Target, an anti-anti-sigma factor from an unclassified Streptomyces: MTDAPPARILRLSSTLIGPDALKITVRGELDVDSAPEFQDAVAEQLTAHAGLRSLHVDCGGLALCDSMGLSALLMVHRRTSTLGVRLHLEERPPALDRLLTVTGTLEHLTAPPVPPRLPLH

Starting antibody Fv: VH: EVKLVESGGGLVQPGGSLSLSCAASGFTFSDAYMTWVRQPPGKALEWLALIRSEANGDTTEYSASVKGRFTISRDNSQSILYLQMNALRAEDSATYYCTRNTLFESKLPYWGQGTTLTVSS VL: DIQMTQSPASLSVSVGETVTITCRATKNIRYRLAWYQQKQGRSPQLLVYAADELADGVPSRFSGSGSGTQFSLRINSLQSEDFGNYYCQHRSYLRATFGGGTKLEIK

Modelled complex:
Amino acid sequence: MTDAPPARILRLSSTLIGPDALKITVRGELDVDSAPEFQDAVAEQLTAHAGLRSLHVDCGGLALCDSMGLSALLMVHRRTSTLGVRLHLEERPPALDRLLTVTGTLEHLTAPPVPPRLPLH
Amino acid sequence: EVKLVESGGGLVQPGGSLSLSCAASGFTFSDAYMTWVRQPPGKALEWLALIRSEANGDTTEYSASVKGRFTISRDNSQSILYLQMNALRAEDSATYYCTRNTLFESKLPYWGQGTTLTVSS
Amino acid sequence: DIQMTQSPASLSVSVGETVTITCRATKNIRYRLAWYQQKQGRSPQLLVYAADELADGVPSRFSGSGSGTQFSLRINSLQSEDFGNYYCQHRSYLRATFGGGTKLEIK
């Protein structure tokens, strides 16, 4: 075994990858216990970086995502959509892709947003 | 050095009110999630309430045992955490501790010395 | 709500002995359990988190184990400074539930 076991405890780090693009790297397990912390951390980053066009979540270190983890991703997608920020879920492990496929959420979470209809008022 | 100092404990009659405070130093207070925990004499620790970071709107959560009677709040400019306790009962007699958390900590590594409340007729 | 049950409630042992303290959760909490030591008149101090991760500065004679609903704290070769109270704690998000405690006394 040349790799360390995946860390069980969820960890996030963030880096600007452009003037209006933020990357959040996720490691560990996203489940019922860590899902609210994940949502809080993303909210803090969106508040700290007003005016983002895109948020890139690097899921490559994600060791587990259960149904509550999926709910957290959906809530993050809802928040970024409200702010006009495009969400990118990158480096998705095969288990995450399977979960998104089985639940029918893959296209929703990975498709480009439909431009909003502007009111003519 | 992280430092937490609770104060405001004392003797109160049943049905009375009391406000505790916790002075914090050695860290950026507004970034921290803060909690109150109590310990009745010779008994186990009991988690009471939390207040989120300023970036998450200082929102709060309470244990069922104190919800509706206790109010956690914070003054981020003075780095002081508060616990307003109303409708006090004998079972509220305890030493009260404040603790500091950050997101993704699975532990409560920083505790104050505690302040003691006695509720007796 | 999740309840945490510790056993034994108290233990009389001698310096140099090895002890095991147990904690049971009413629901599967996976690895989300911590152990604290509280000496008389002092605030609690973290020993173990995530079931088996030793906190910084804690002697290696302490170890945690278990997952799911059953957890143990083991103290090898007890020292005089190890006597006191021990608590398990489950933490979900920032909410915490503590066990009833185990008092470790000198025999």

The site combined an acidic helix on the target (Pro36 to Ala48), its N-terminal loop and strand (Pro6 to Ser14), and the nearby Arg27, Glu29 and Asp31. Numbering runs sequentially along each chain, not by an antibody scheme. All structures and effects on binding were computed, not measured. Each step made substitutions in the parent, the best design up to that point.

## Step 1: heavy-chain 56 and 105

Glutamate in place of heavy-chain Asn56, with alanine in place of heavy-chain Glu105, was predicted to be a large loss. Asn56 had packed against target Asp40 and hydrogen-bonded to Glu44, while Glu105 had no stable contact. The variant could not be placed reliably. A carboxylate beside those acids was probably repelled, though neither substitution was tested alone.

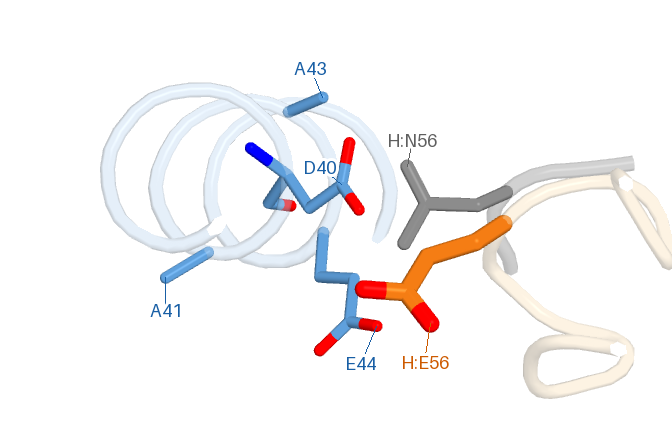
Glutamate in place of heavy-chain Asn56, overlaid on the parent's pose near target Asp40 and Glu44, with the old side chain gray, the new one orange and the target blue. Only one of the repeated predictions is pictured each time, with dashes for its possible hydrogen bonds; the description keeps to bonds found in a majority of the models.

## Step 2: heavy-chain 104

Leucine in place of heavy-chain Phe104 was estimated to diminish binding. The ring had lain against target Leu10, Leu12, Glu37, Phe38 and Ala41, between strand and helix. No dependable pose emerged for leucine, which may have filled that space less well in this parent.

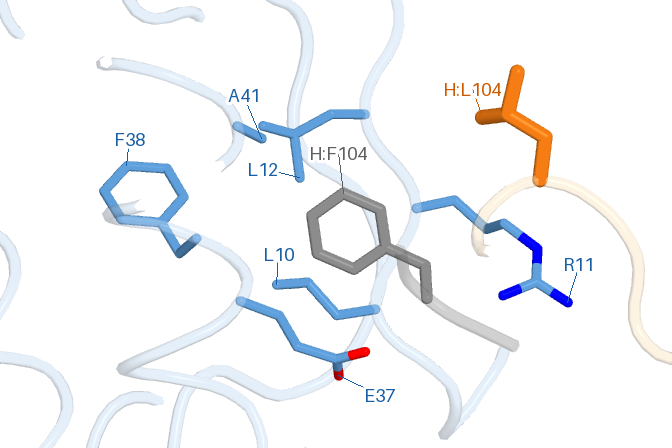
Leucine in place of heavy-chain Phe104, overlaid on the parent's pose near target Leu10, Leu12 and Phe38.

## Step 3: heavy-chain 31 and light-chain 30

With asparagine in place of heavy-chain Asp31 and lysine in place of light-chain Arg30, the binder was predicted to hold the target more tightly than the parent did. Asn31 grazed target Glu44, where aspartate had made no lasting contact. Lys30 formed salt bridges with target Asp31 and Asp33, whereas arginine had paired with Glu29 and Asp31. Removing a negative charge near the acidic helix may have helped, but the effects were not separated. Both substitutions were kept.

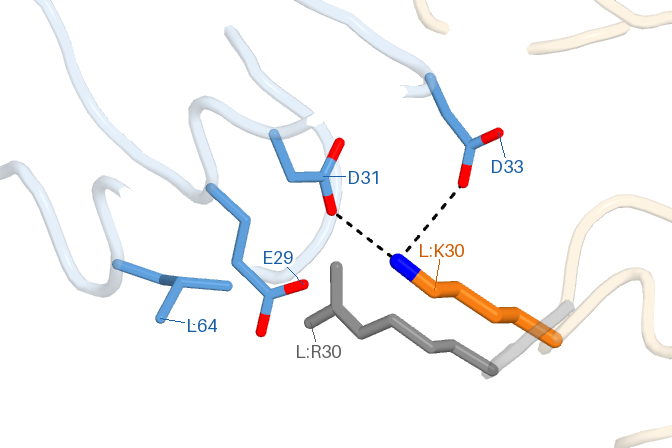
Lysine in place of light-chain Arg30, with target Glu29, Asp31 and Asp33.

## Step 4: light-chain 31

Modelling glutamate in place of light-chain Tyr31 suggested essentially unchanged binding. Tyrosine had packed on target Arg8 and hydrogen-bonded to its backbone; glutamate lost that bond but lay against Arg8 and Ile9. Elsewhere, light-chain Lys30 regained target Glu29, while light-chain Ala50 lost its bond to Arg8. Gains and losses apparently balanced, and the parent stayed.

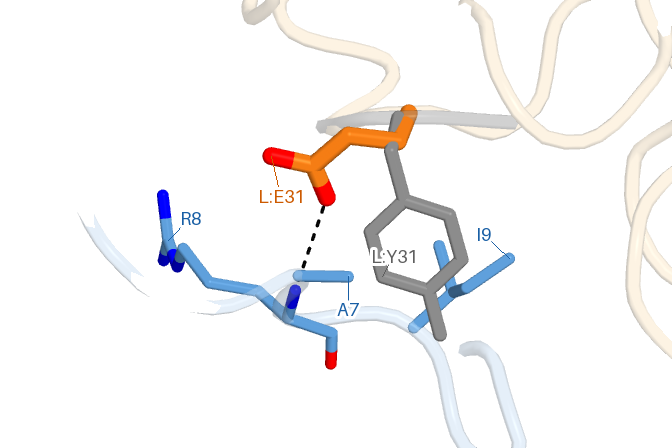
Glutamate in place of light-chain Tyr31, with target Ala7, Arg8 and Ile9.

## Step 5: heavy-chain 52

With lysine in place of heavy-chain Arg52, the modelled interaction was strengthened. Both residues formed a salt bridge with target Asp40, so the contacts did not explain the gain. Lysine's smaller charged group may simply have fitted better. This variant became the parent.

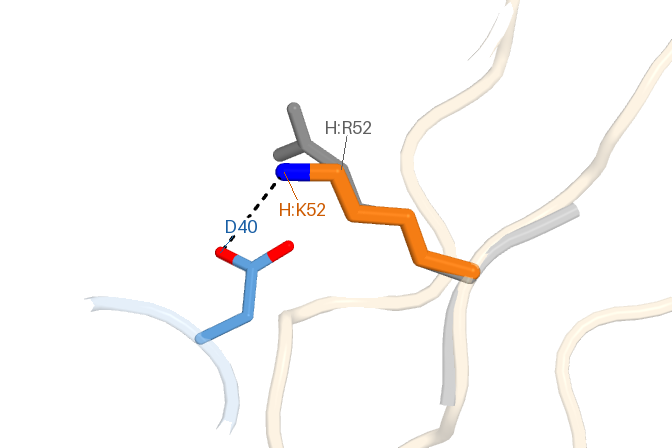
Lysine in place of heavy-chain Arg52, with target Asp40.

## Step 6: heavy-chain 53 and 103, light-chain 92

Alanine in place of heavy-chain Ser53, phenylalanine in place of heavy-chain Leu103 and threonine in place of light-chain Ser92 together gave a predicted loss. Alanine gave up serine's hydrogen bond to target Glu44. Phe103 spread beyond target Ala41 onto Glu37 and Asp40, but its neighbour Phe104 lost target Leu10 and Glu37. Thr92 only brushed target Asp33. The missing hydroxyl or crowding by the new ring could each have been responsible.

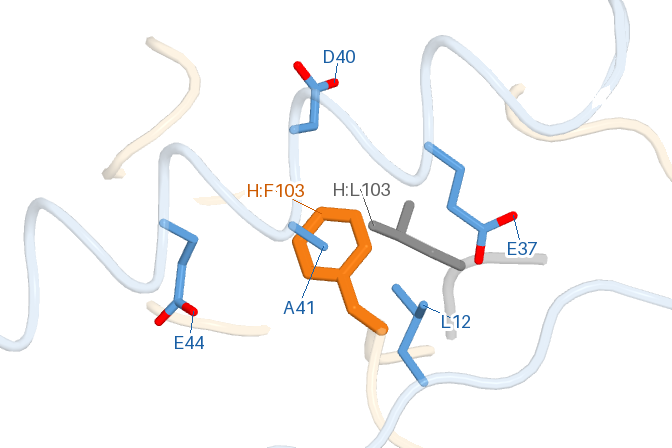
Phenylalanine in place of heavy-chain Leu103, with target Glu37, Asp40 and Ala41.

## Step 7: heavy-chain 52 and light-chain 93

Glutamate in place of heavy-chain Lys52, with isoleucine in place of light-chain Tyr93, was estimated to diminish binding sharply. Both original residues had held target Asp40, lysine by a salt bridge and tyrosine by a hydrogen bond, and the ring had also covered Pro36 and Glu37. The variant's pose was uncertain. Reversing the charge while removing the hydroxyl probably left Asp40 facing repulsion instead of partners.

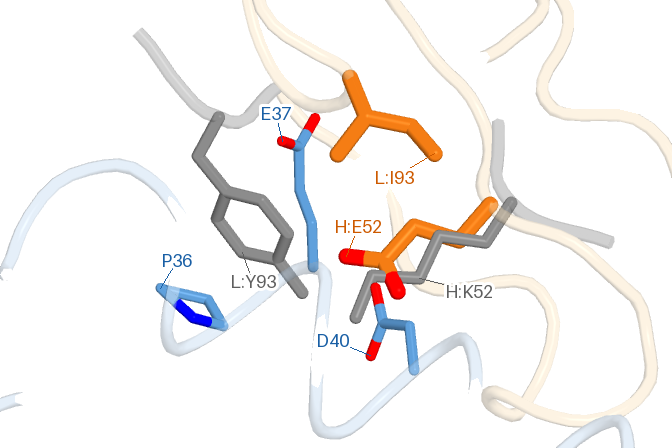
Glutamate in place of heavy-chain Lys52 and isoleucine in place of light-chain Tyr93, overlaid on the parent's pose near target Pro36, Glu37 and Asp40.

## Step 8: heavy-chain 102 and 104, light-chain 31

With asparagine in place of heavy-chain Thr102, leucine in place of heavy-chain Phe104 and glutamate in place of light-chain Tyr31, the binder was expected to hold on more tightly. The pose shifted. Leu104 rested on target Leu12 and Ser13, leaving the helix that phenylalanine had touched. Glu31 lost tyrosine's contacts with target Arg8 but stayed on Ile9, which light-chain Lys30 and Arg32 now also reached. Neither residue at heavy-chain 102 made a stable contact.

Alone, in earlier parents, the leucine had been a predicted loss and the glutamate neutral, so the gain seemed to depend on context. All three were carried forward.

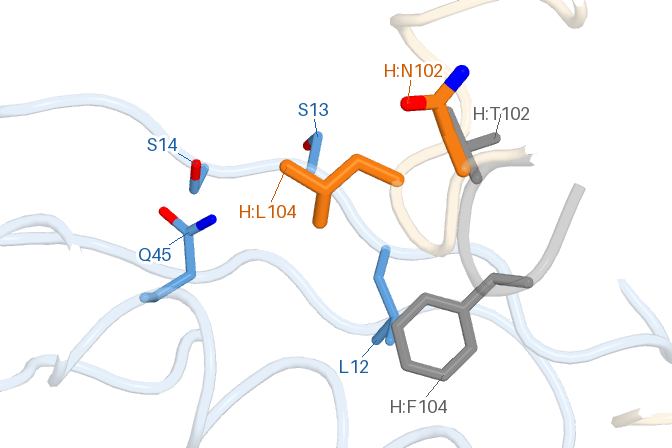
Leucine in place of heavy-chain Phe104 and asparagine in place of heavy-chain Thr102, with target Leu12, Ser13 and Ser14.

## Step 9: heavy-chain 101

Modelling leucine in place of heavy-chain Asn101 suggested little change in binding. Neither side chain engaged the target steadily, which probably explained the tolerance, although light-chain Lys30 slipped off target Ile9. The parent was retained.

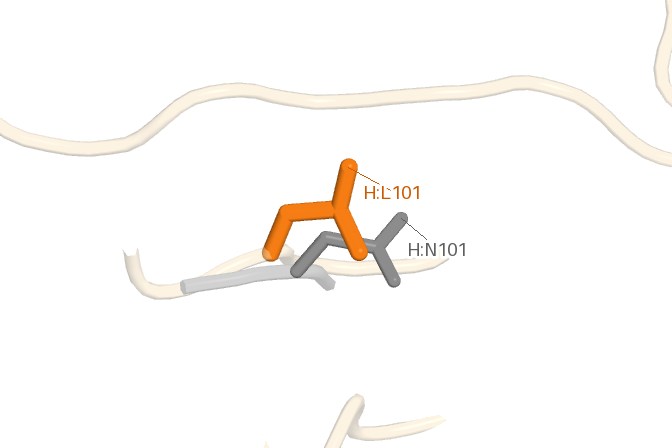
Leucine in place of heavy-chain Asn101, with no target residue close enough to show.

## Step 10: heavy-chain 32 and 107

With tyrosine in place of heavy-chain Ala32 and arginine in place of heavy-chain Lys107, the computed interaction was weakened. Neither position held the target before or after. However, heavy-chain Asn56 lost its hydrogen bond to target Glu44, and heavy-chain Leu104 left target Ser13. The larger side chains may have disturbed the binding loops indirectly.

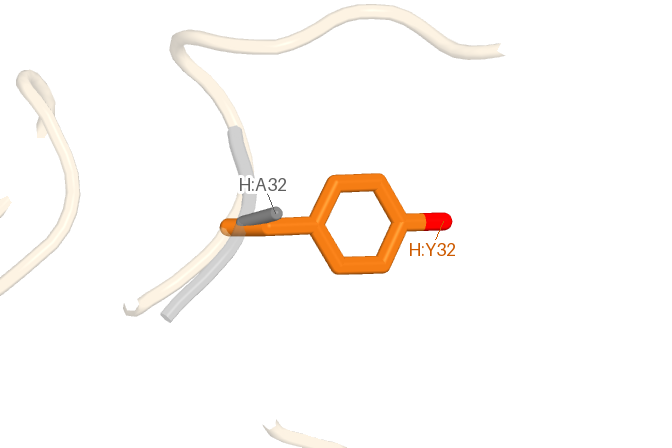
Tyrosine in place of heavy-chain Ala32, with no target residue close enough to show.

## Step 11: light-chain 32 and 53

Methionine in place of light-chain Arg32, with tyrosine in place of light-chain Glu53, was a predicted gain. Methionine packed on target Ile9 as arginine had, but without bringing a charge to that hydrophobic side chain. Tyrosine kept glutamate's packing on target Arg11 and exchanged the salt bridge for a hydrogen bond. Aromatic rings often sit well against arginine, so either substitution could have helped. Both entered the parent.

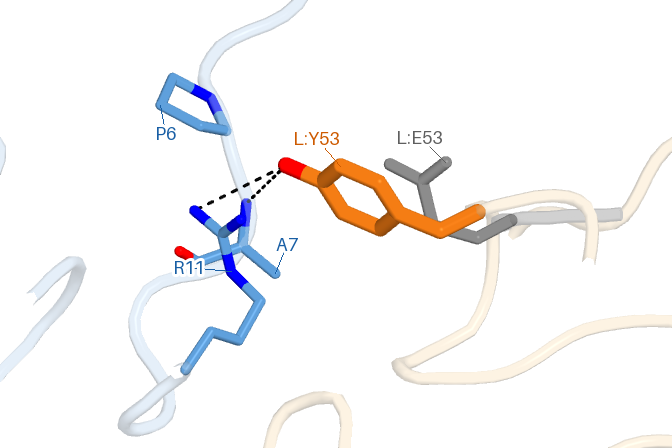
Tyrosine in place of light-chain Glu53, with target Pro6, Ala7 and Arg11.

## Step 12: light-chain 30

Aspartate in place of light-chain Lys30 was estimated to reduce binding greatly. The salt bridges to target Glu29 and Asp31 disappeared, and aspartate instead hydrogen-bonded to the backbone of target Ile9. The binder shifted, giving light-chain Glu31 a salt bridge with target Arg11 but pulling heavy-chain Tyr33 and Ser53 off target Glu44. This single substitution suggested that the acidic loop needed a positive partner.

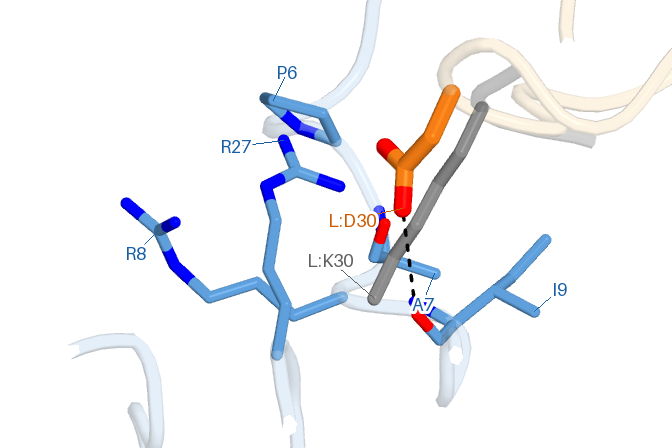
Aspartate in place of light-chain Lys30, with target Arg8, Ile9 and Arg27.

## Step 13: heavy-chain 32 and light-chain 32

With tyrosine in place of heavy-chain Ala32 and arginine in place of light-chain Met32, the predicted hold was far looser than the parent's. Tyrosine again found no stable contact. Arginine stayed on target Ile9 and added a salt bridge to Glu37, but heavy-chain Tyr33 and Ser53 stopped packing on target Glu44, and heavy-chain Leu104 left target Ser13. The new salt bridge apparently could not offset those losses.

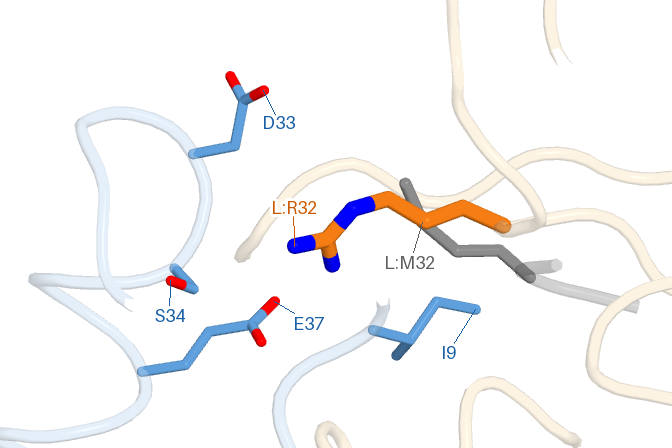
Arginine in place of light-chain Met32, with target Ile9, Asp33 and Glu37.

## Step 14: light-chain 53

Modelling phenylalanine in place of light-chain Tyr53 suggested about the same binding. The ring still packed on target Arg11 without the hydrogen bond, so the hydroxyl seemed dispensable. Loss of the salt bridge between heavy-chain Glu105 and target Arg27 was also tolerated. The parent kept its tyrosine.

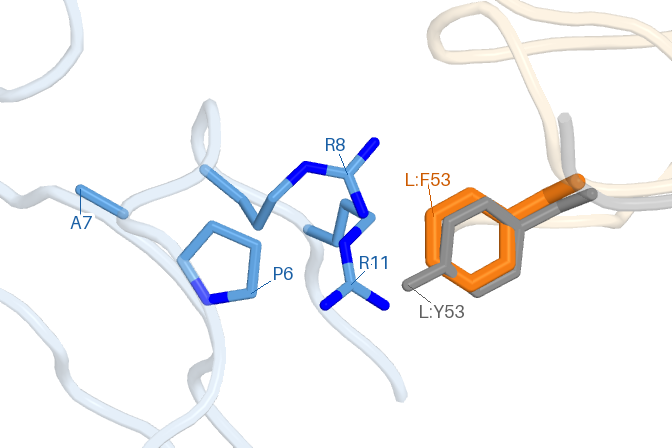
Phenylalanine in place of light-chain Tyr53, with target Ala7, Arg8 and Arg11.

## Step 15: heavy-chain 103

With isoleucine in place of heavy-chain Leu103, the modelled interaction was weakened. Isoleucine kept leucine's contacts with target Asp40 and Ala41 and added Glu37. However, heavy-chain Tyr33 lost its hydrogen bond to target Asp40, and heavy-chain Asn56 its bond to target Glu44. The different shape, branched nearer the backbone, may have nudged the helix away from these partners.

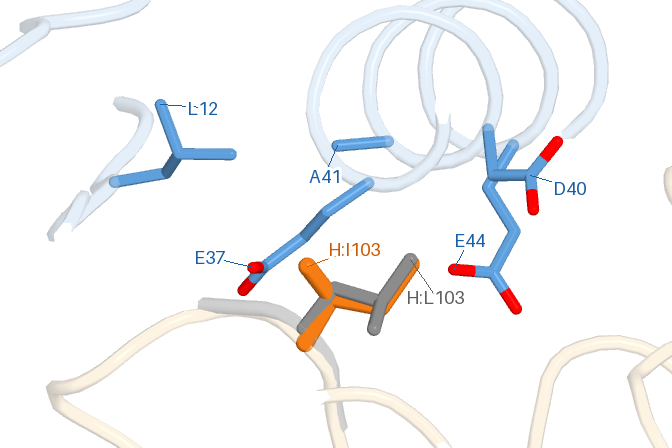
Isoleucine in place of heavy-chain Leu103, with target Glu37, Asp40 and Ala41.

## Step 16: heavy-chain 108 and light-chain 32

Tyrosine in place of heavy-chain Leu108, with arginine in place of light-chain Met32, was a predicted loss. Neither residue at 108 engaged the target steadily. Arginine packed on target Ile9 as methionine had, while light-chain Glu31 lost target Ala7; these small differences explained little. Both variants restoring arginine had fared worse, consistent with a preference for methionine, but each carried another substitution.

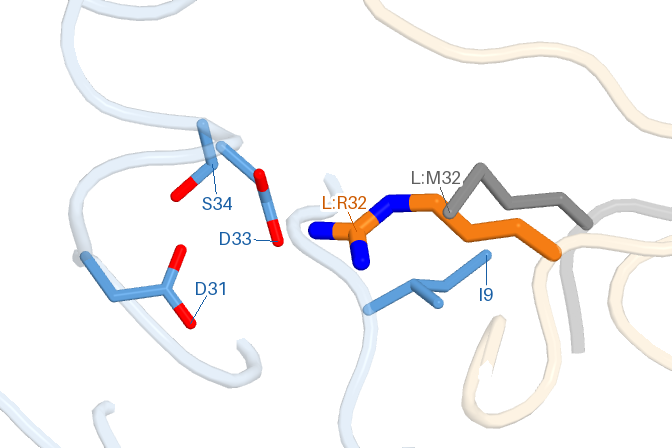
Arginine in place of light-chain Met32, with target Ile9, Asp31 and Asp33.

## The resulting design

The best design came from step 11: VH: EVKLVESGGGLVQPGGSLSLSCAASGFTFSNAYMTWVRQPPGKALEWLALIKSEANGDTTEYSASVKGRFTISRDNSQSILYLQMNALRAEDSATYYCTRNNLLESKLPYWGQGTTLTVSS VL: DIQMTQSPASLSVSVGETVTITCRATKNIKEMLAWYQQKQGRSPQLLVYAADYLADGVPSRFSGSGSGTQFSLRINSLQSEDFGNYYCQHRSYLRATFGGGTKLEIK

It carried heavy-chain Asn31, Lys52, Asn102 and Leu104, and light-chain Lys30, Glu31, Met32 and Tyr53. It was predicted to bind far better than the starting Fv, and its interface was modelled with confidence.

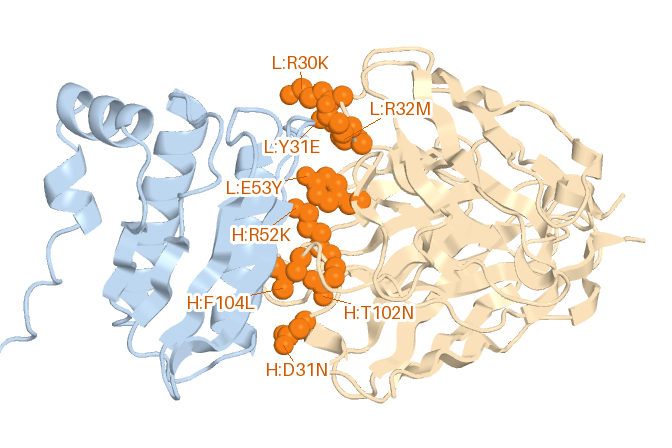
The final complex, with the target pale blue, the binder pale orange and side chains that differ from the start as orange spheres.

## What the target wants

On the helix, the predictions favored positive or neutral polar partners for target Asp40 and Glu44. Heavy-chain Lys52, preferred over arginine, supplied the salt bridge, while heavy-chain Tyr33, Ser53 and Asn56 and light-chain Tyr93 supplied hydrogen bonds. Leucine suited heavy-chain 103, over target Ala41, better than isoleucine. Target Glu29 and Asp31 called for a positive residue at light-chain 30.

Along the N-terminal segment, the favored design set light-chain Met32 against target Ile9, an aromatic ring at light-chain 53 against target Arg11, and heavy-chain Leu104 against target Leu12 and Ser13, though that leucine was favored only alongside other substitutions. Heavy-chain Glu105 paired with target Arg11 and Arg27.

The predictions argued most clearly against an acid at light-chain 30. Acids at heavy-chain 52 or 56 and tyrosine at heavy-chain 32 also looked unfavorable, though they were tested only in combination. Added contacts did not improve predicted binding when they came at the expense of the network around target Asp40 and Glu44.